The target is uridine kinase from Curtobacterium.

Target sequence: MARWAPEETDTMAALATEIAGTHGTARTLVAVDGQPGADVRHVADALVQAFSTQGVTAMHADAVSTDVDGLRAEVVDPFRTTGTAAGVLVVTGTRLLATRSRPLWSWTLWVEADPDLRVADDDPYLGYLRQDDPKAHASAVLDTSDPEHPRRNWNDAC

Starting binder sequence: PHFERAEAKLENGKIVLFVDISNGRVEVNIFGLEFLDDLEENVREMAGIQTKNPAKRERLVRLALEAIRKLLRELQ

Modelled complex:
Amino acid sequence: MARWAPEETDTMAALATEIAGTHGTARTLVAVDGQPGADVRHVADALVQAFSTQGVTAMHADAVSTDVDGLRAEVVDPFRTTGTAAGVLVVTGTRLLATRSRPLWSWTLWVEADPDLRVADDDPYLGYLRQDDPKAHASAVLDTSDPEHPRRNWNDAC
Amino acid sequence: PHFERAEAKLENGKIVLFVDISNGRVEVNIFGLEFLDDLEENVREMAGIQTKNPAKRERLVRLALEAIRKLLRELQ
Repeated sequence: MARWAPEETDTMAALATEIAGTHGTARTLVAVDGQPGADVRHVADALVQAFSTQGVTAMHADAVSTDVDGLRAEVVDPFRTTGTAAGVLVVTGTRLLATRSRPLWSWTLWVEADPDLRVADDDPYLGYLRQDDPKAHASAVLDTSDPEHPRRNWNDAC
Repeated sequence: PHFERAEAKLENGKIVLFVDISNGRVEVNIFGLEFLDDLEENVREMAGIQTKNPAKRERLVRLALEAIRKLLRELQ
């Protein structure tokens, strides 16, 4: 078993570089979603800080809406209409990677805290995981089971 | 999509690895210099994280090793 483990700032800087290189930094929408119990807000803040260190204006918004129409009205449309000259909006929330909501985002991150997580059979979140398969459809998967050494993980959907 | 090519740079005392994907995406990894202490094993660990497809993994390993070894030669 390899002993290499990345530092959080290196992992986040690499993600910021990838996003900027692929989608640019003018009105780029990034979704950060994850397992129940994953600290998606911390990850989003770390990503915003990585953008800032690279000279890119980025902001974090925590969305309340859980469906595509609500998300569009709450975060997407205001981001487009505020007159922001350039920037990245990093959005956290619930069900951001649902099939109908995926087209809202330029780039998406699925955050895991526990690779063996079991969701209760009667938990409505299980439907999200099984039907929409957010991990497989994310642009990247981040394993945060060791929060000091978050690492990009496999989601070879292709 | 599959891994097409890789390039490595030294920036701010870190190794930055850029890997071009056939769908136009560029995947980025950043490593401290300690990554070099067991380079091939560390590259294989990184590649095993990035993909579980064996053929894609071996290609990524080859591309990453070639890119990093080229960088090291250029720093001479």

Every structure and binding outcome here is a computed prediction, and nothing has been measured.

## Round 1

Q: Should I expect the binder variant Glu45→Trp + Thr51→Met to bind better or worse than the starting design?

A: Much worse, by prediction. The binder's Glu45, in helix 2, touches the target's Ala2 and forms a salt bridge with its Arg151, while loop residue Thr51 hydrogen-bonds to the target's Asp156. Greasier replacements probably sacrifice both polar links, though the variant cannot be placed reliably.

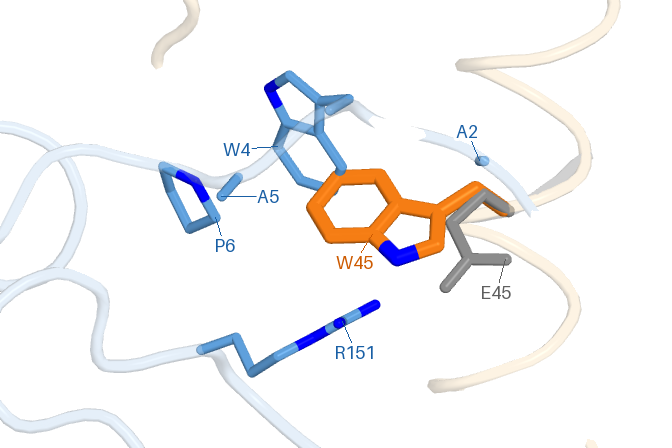
Glu45→Trp is overlaid on the earlier pose near target Ala2 and Arg151, with the old side chain gray, the new one orange and target residues blue. Dashes in these pictures mark polar contacts in a single prediction; the text counts only contacts that most of the models share.

## Round 2

Q: Judge Pro1→Met + Asn42→Trp: does predicted binding drop?

A: Yes, sharply. The binder's terminal Pro1 rests against the target's Cys158, and Asn42 in helix 2 against the target's Trp4. A bulky ring may crowd that second contact, but the variant's position is too uncertain to tell.

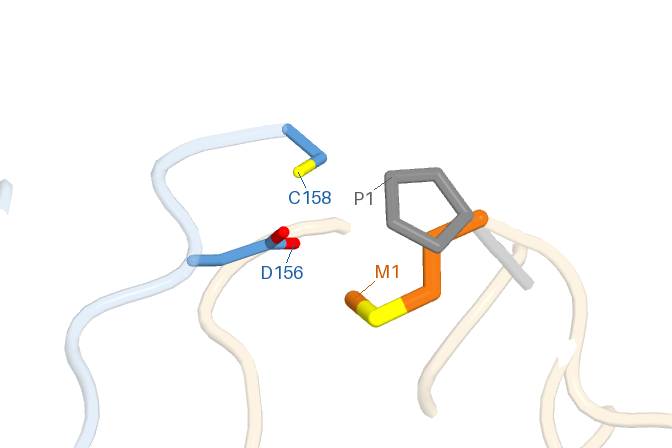
Pro1→Met is overlaid on the earlier pose near target Asp156 and Cys158.

## Round 3

Q: Is Lys14→Arg + Val26→Ala + Lys56→Leu likely to strengthen binding?

A: No, it is predicted to weaken it greatly. The binder's Lys14 (strand 2) salt-bridges to target Asp10, Val26 (strand 3) grazes target Glu18 and Thr22, and Lys56 (helix 3) hydrogen-bonds to the backbone of target Cys158. Arginine keeps the charge, but leucine's side chain cannot donate a hydrogen bond. No dependable binding mode emerges.

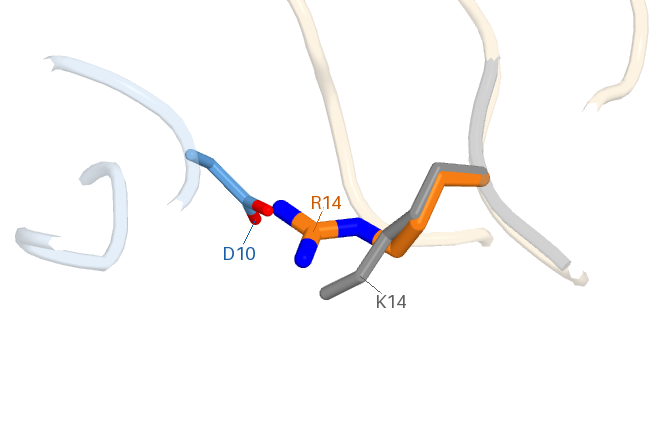
Lys14→Arg is overlaid on the earlier pose beside target Asp10.

## Round 4

Q: Before I order Ile30→Leu + Asn42→Val, is it better or worse than the current lead?

A: Worse; modelled binding falls steeply. In strand 3, the binder's Ile30 sits against the target helix at Asp10, Ala13 and Ala14. The variant shifts, leaving Leu30 and Val42 only brushing target Trp4, and Lys14 loses its contact with target Asp10. New contacts with target Trp154 apparently do not compensate.

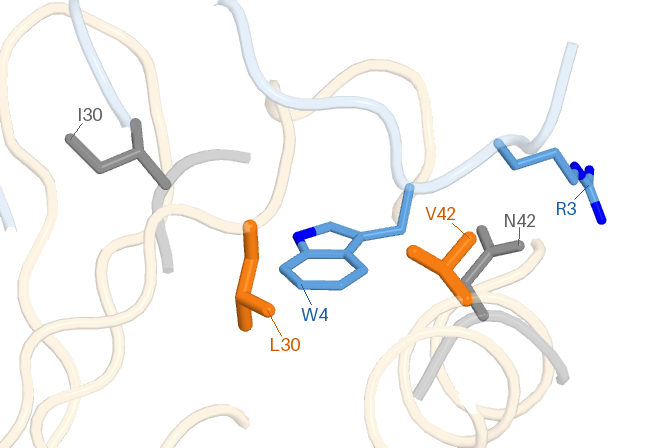
Ile30→Leu + Asn42→Val appears near target Arg3 and Trp4, with the old binder overlaid on the new pose.

## Round 5

Q: Does computed binding fall with Arg25→Lys + Val28→Asn?

A: Yes, a long way. Both are in the binder's strand 3. Arg25 hydrogen-bonds to the backbone of target Ser139, and Val28 nestles against target Ala14, Thr17 and Glu18. A polar amide may suit that snug contact poorly, though the model finds no convincing fit to inspect.

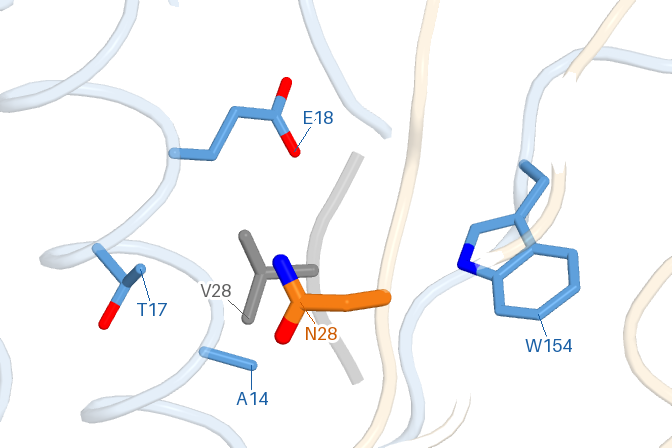
Val28→Asn is shown with target Ala14, Thr17 and Glu18.

## Round 6

Q: Is Ile49→Asn + Gln50→Leu likely to improve binding?

A: No, a large loss is expected. In the binder's helix 2, Ile49 lies against target Arg151 and Asn153, while Gln50 skims target Arg152 and Trp154. The pair moves a hydrophobic side chain one position along, but the resulting placement is uncertain and explains little.

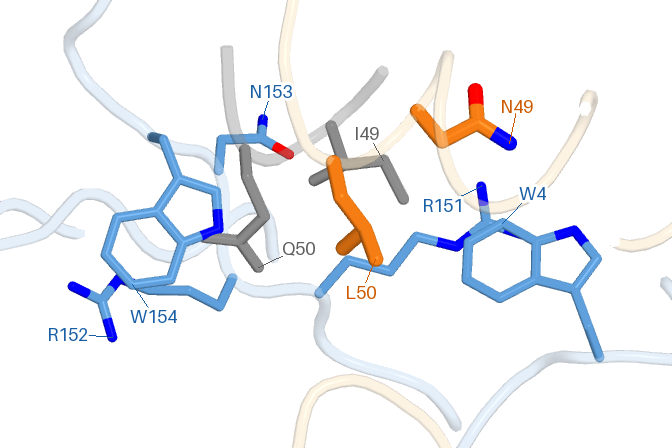
Ile49→Asn + Gln50→Leu is shown with target Trp4 and Arg151 through Trp154.

## Round 7

Q: Would Lys14→Gly + Val26→Thr bind better or worse than the current lead?

A: Far worse, in the model. Glycine removes the binder's salt bridge to target Asp10 and may loosen strand 2, while threonine adds polarity near target Glu18 and Thr22. Without a trustworthy complex, the two effects cannot be separated.

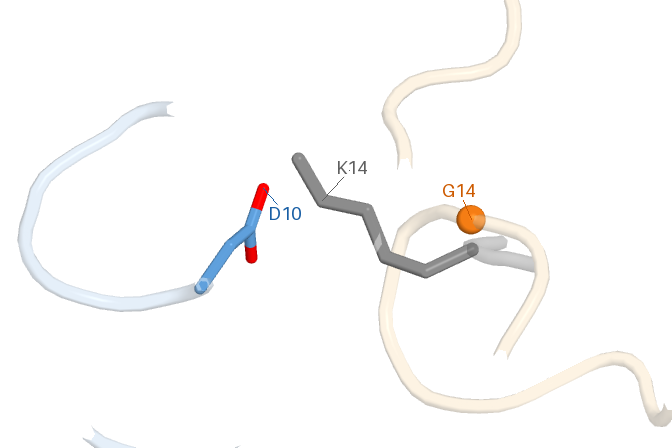
Lys14→Gly is overlaid on the earlier pose beside target Asp10.

## Round 8

Q: Judge Arg25→Tyr + Thr51→Asp: does predicted binding decline?

A: Yes, heavily. Tyrosine removes the binder's positive charge near target Arg152, but may forfeit the hydrogen bond to target Ser139. Asp51 could repel target Asp156, the threonine's partner. The variant has no reliable placement, so the starting design remains the lead.

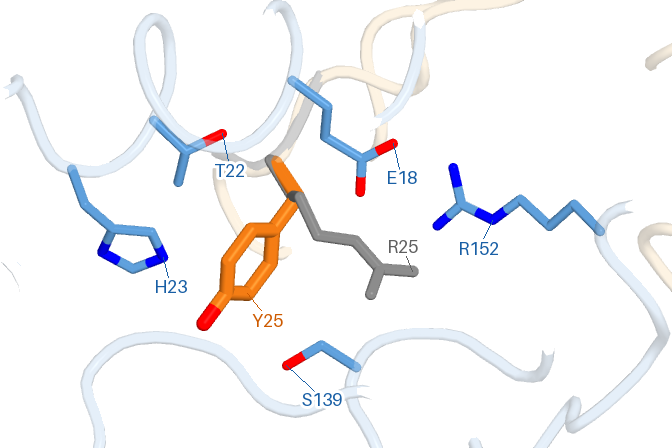
Arg25→Tyr is overlaid on the earlier pose near target Ser139 and Arg152.

## Round 9

Q: Is Glu27→Leu + Asn29→Leu + Gln50→Leu likely to strengthen binding?

A: Yes, predicted binding improves, and all three carry forward. In the binder's strand 3, Leu27 gives up glutamate's salt bridge to target Arg152 but touches both that residue and Trp154. Position 29 moves from grazing target Ala14 to lying against Trp4. Leu50 now meets target Trp4, Arg152, Asn153 and Trp154, with a hydrogen bond between its backbone and Trp154's.

Covering the target's tryptophan rings with leucines plausibly outweighs the lost polar links, including that of binder Lys56. Gln50→Leu also appears in round 6, so its company seems to matter.

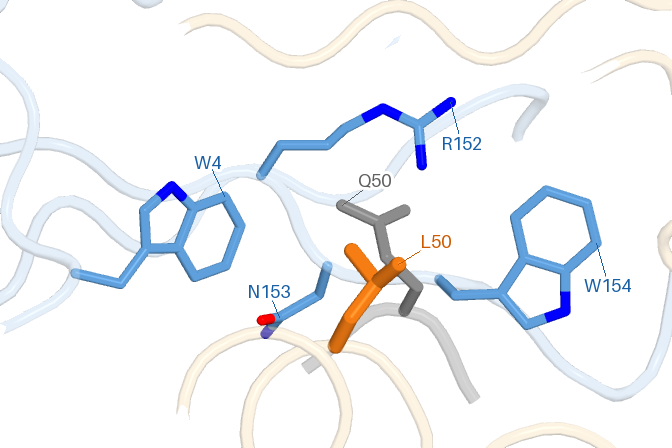
Gln50→Leu is shown with target Trp4, Arg152, Asn153 and Trp154.

## Round 10

Q: If I order Phe3→Leu + Val28→Ala, should I expect better or worse binding than the current lead's?

A: Worse, with a large computed drop. The binder's loop residue 3 still touches target Trp154. Ala28 keeps target Thr17 and Glu18 but loses Ala14 and a backbone hydrogen bond to Glu18, while Leu27 lets go of target Arg152. The smaller side chains probably fill the interface less well.

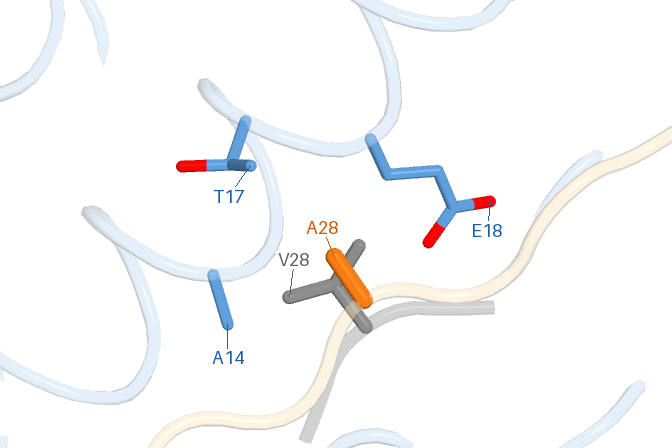
Val28→Ala is shown with target Ala14, Thr17 and Glu18.

## Round 11

Q: Does modelled binding drop with Phe18→Thr + Leu50→Thr?

A: Yes, considerably. In the binder's strand 2, position 18 loses its contact with target Thr17. Thr50 retains the backbone bond to target Trp154 but none of leucine's close packing. That bond apparently cannot make up for the hydrophobic surface lost at the two sites.

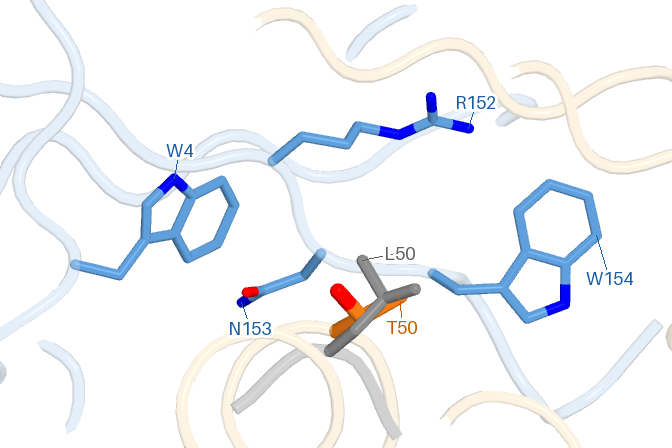
Leu50→Thr is shown with target Trp4, Arg152, Asn153 and Trp154.

## Round 12

Q: Is Val26→Met + Ile49→Asn likely to tighten binding?

A: Yes, it is predicted to, and this becomes the current lead. The binder's longer Met26 reaches target Gly21, whose lack of a side chain may leave room. Asn49 keeps target Trp4, releases Arg151 and forms a backbone-to-backbone hydrogen bond with Trp154. The binder shifts: Glu45 gains target Trp4 and a salt bridge to Arg151, Phe3 moves from target Trp154 to Cys158, and Leu50 packs only against target Arg152.

The lead now holds the very pair from round 6, suggesting that its value depends on the strand 3 substitutions.

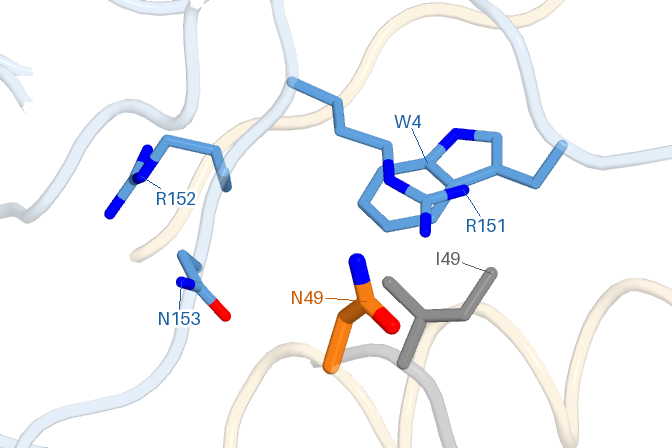
Ile49→Asn is shown with target Trp4, Arg151, Arg152 and Asn153.

## Round 13

Q: Does Ile30→Phe + Leu50→Tyr bind better or worse than the current lead?

A: Much worse, according to the prediction. The binder's Phe30 still meets target Asp10, Ala13 and Ala14, and Tyr50 still meets target Arg152. The contacts do not explain the loss, though rigid rings may fit less comfortably than aliphatic chains.

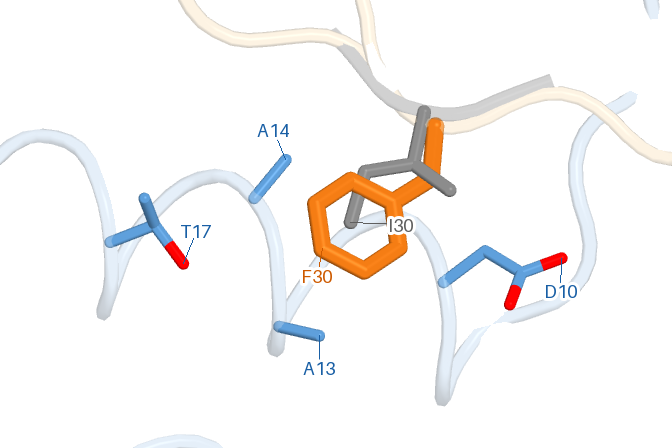
Ile30→Phe is shown with target Asp10, Ala13 and Ala14.

## Round 14

Q: Judge Lys14→Tyr + Phe31→Trp: does expected binding fall?

A: Yes, steeply. The binder's Tyr14 trades the salt bridge to target Asp10 for a hydrogen bond. Trp31, in strand 3, still contacts target Trp4, but Asn49 no longer does. Lost charge pairing and crowding by the larger ring are both plausible causes.

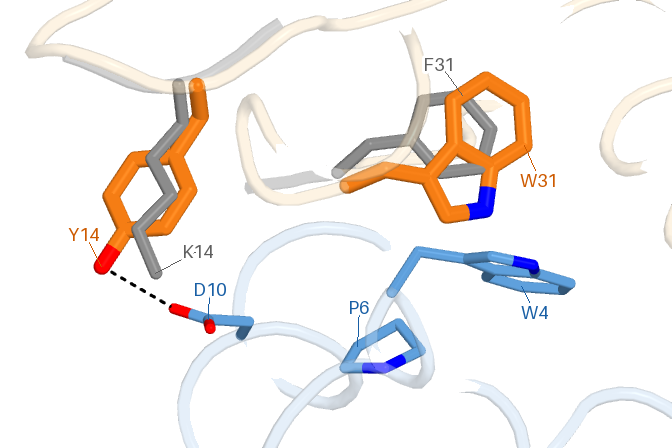
Lys14→Tyr + Phe31→Trp is shown with target Trp4, Pro6 and Asp10.

## Round 15

Q: Is Leu27→Arg + Asn42→Gln + Met46→Lys likely to strengthen binding?

A: No, the model has it far weaker. The binder's Leu27 lightly touches target Glu18 and Arg152, Asn42 skims target Ala2 through Trp4, and Met46 in helix 2 leans on Trp4. Arg27 might repel target Arg152, and Lys46 puts charge into a hydrophobic contact, but the variant's placement is too doubtful to confirm either.

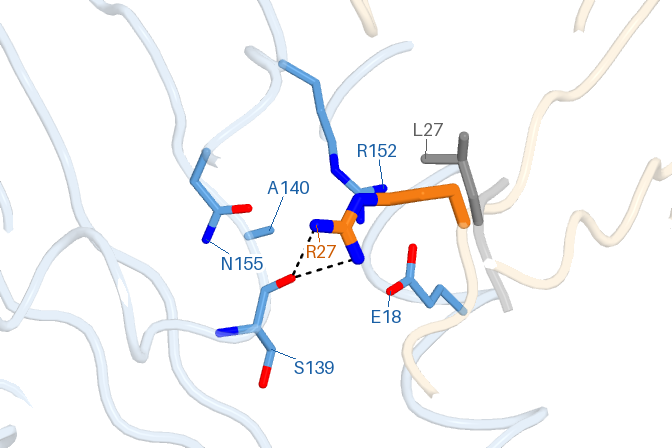
Leu27→Arg is shown with target Glu18, Ser139 and Arg152.

## Round 16

Q: Before I order His2→Arg + Leu10→Glu + Glu34→Ala, is it better or worse than the current lead?

A: Neither; predicted binding is about the same. These binder positions, in the opening loop, strand 1 and helix 1, have no lasting target contact before or after, which probably explains the tolerance. Leu50 gains a contact with target Trp4, but the lead is unchanged.

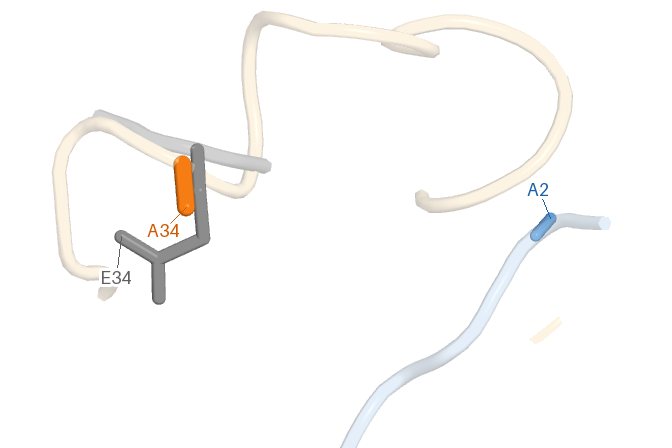
Glu34→Ala is shown with target Ala2.

## What the predictions favor

The best design comes from round 12 and carries Val26→Met + Glu27→Leu + Asn29→Leu + Ile49→Asn + Gln50→Leu. It is predicted to bind far better than the start, with a confidently modelled interface.

Final binder sequence: PHFERAEAKLENGKIVLFVDISNGRMLVLIFGLEFLDDLEENVREMAGNLTKNPAKRERLVRLALEAIRKLLRELQ

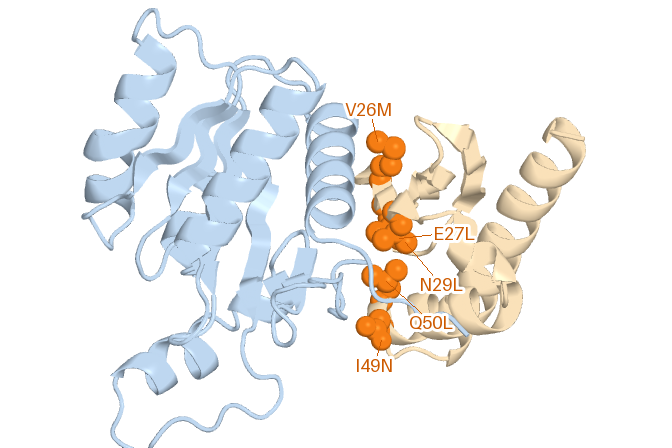
The final complex shows the target in pale blue, the binder in pale orange and side chains that differ from the start as orange spheres.

Because substitutions come in groups, preferences at single positions are inferences. Along the target helix from Asp10 to Thr22, the predictions favor compact, branched hydrophobic residues at binder positions 28 and 30, a longer methionine at 26, and Lys14 paired with target Asp10.

Around target Trp4, they favor hydrophobic cover from the binder's Phe31, Phe35 and Met46, with an acidic Glu45 also reaching target Arg151. At the target's C-terminal loop, they favor binder Leu50 against Arg152, the backbone of binder Asn49 bonded to Trp154, binder Lys52 against that same tryptophan, and binder Phe3 against Cys158. Positions 49 and 50 do well in the company of Met26, Leu27 and Leu29.

The predictions argue against shrinking binder position 28 or making it polar, putting larger rings at 30, 31 or 50, adding positive charge at 27 or 46, and giving up the salt bridges at 14 and 45.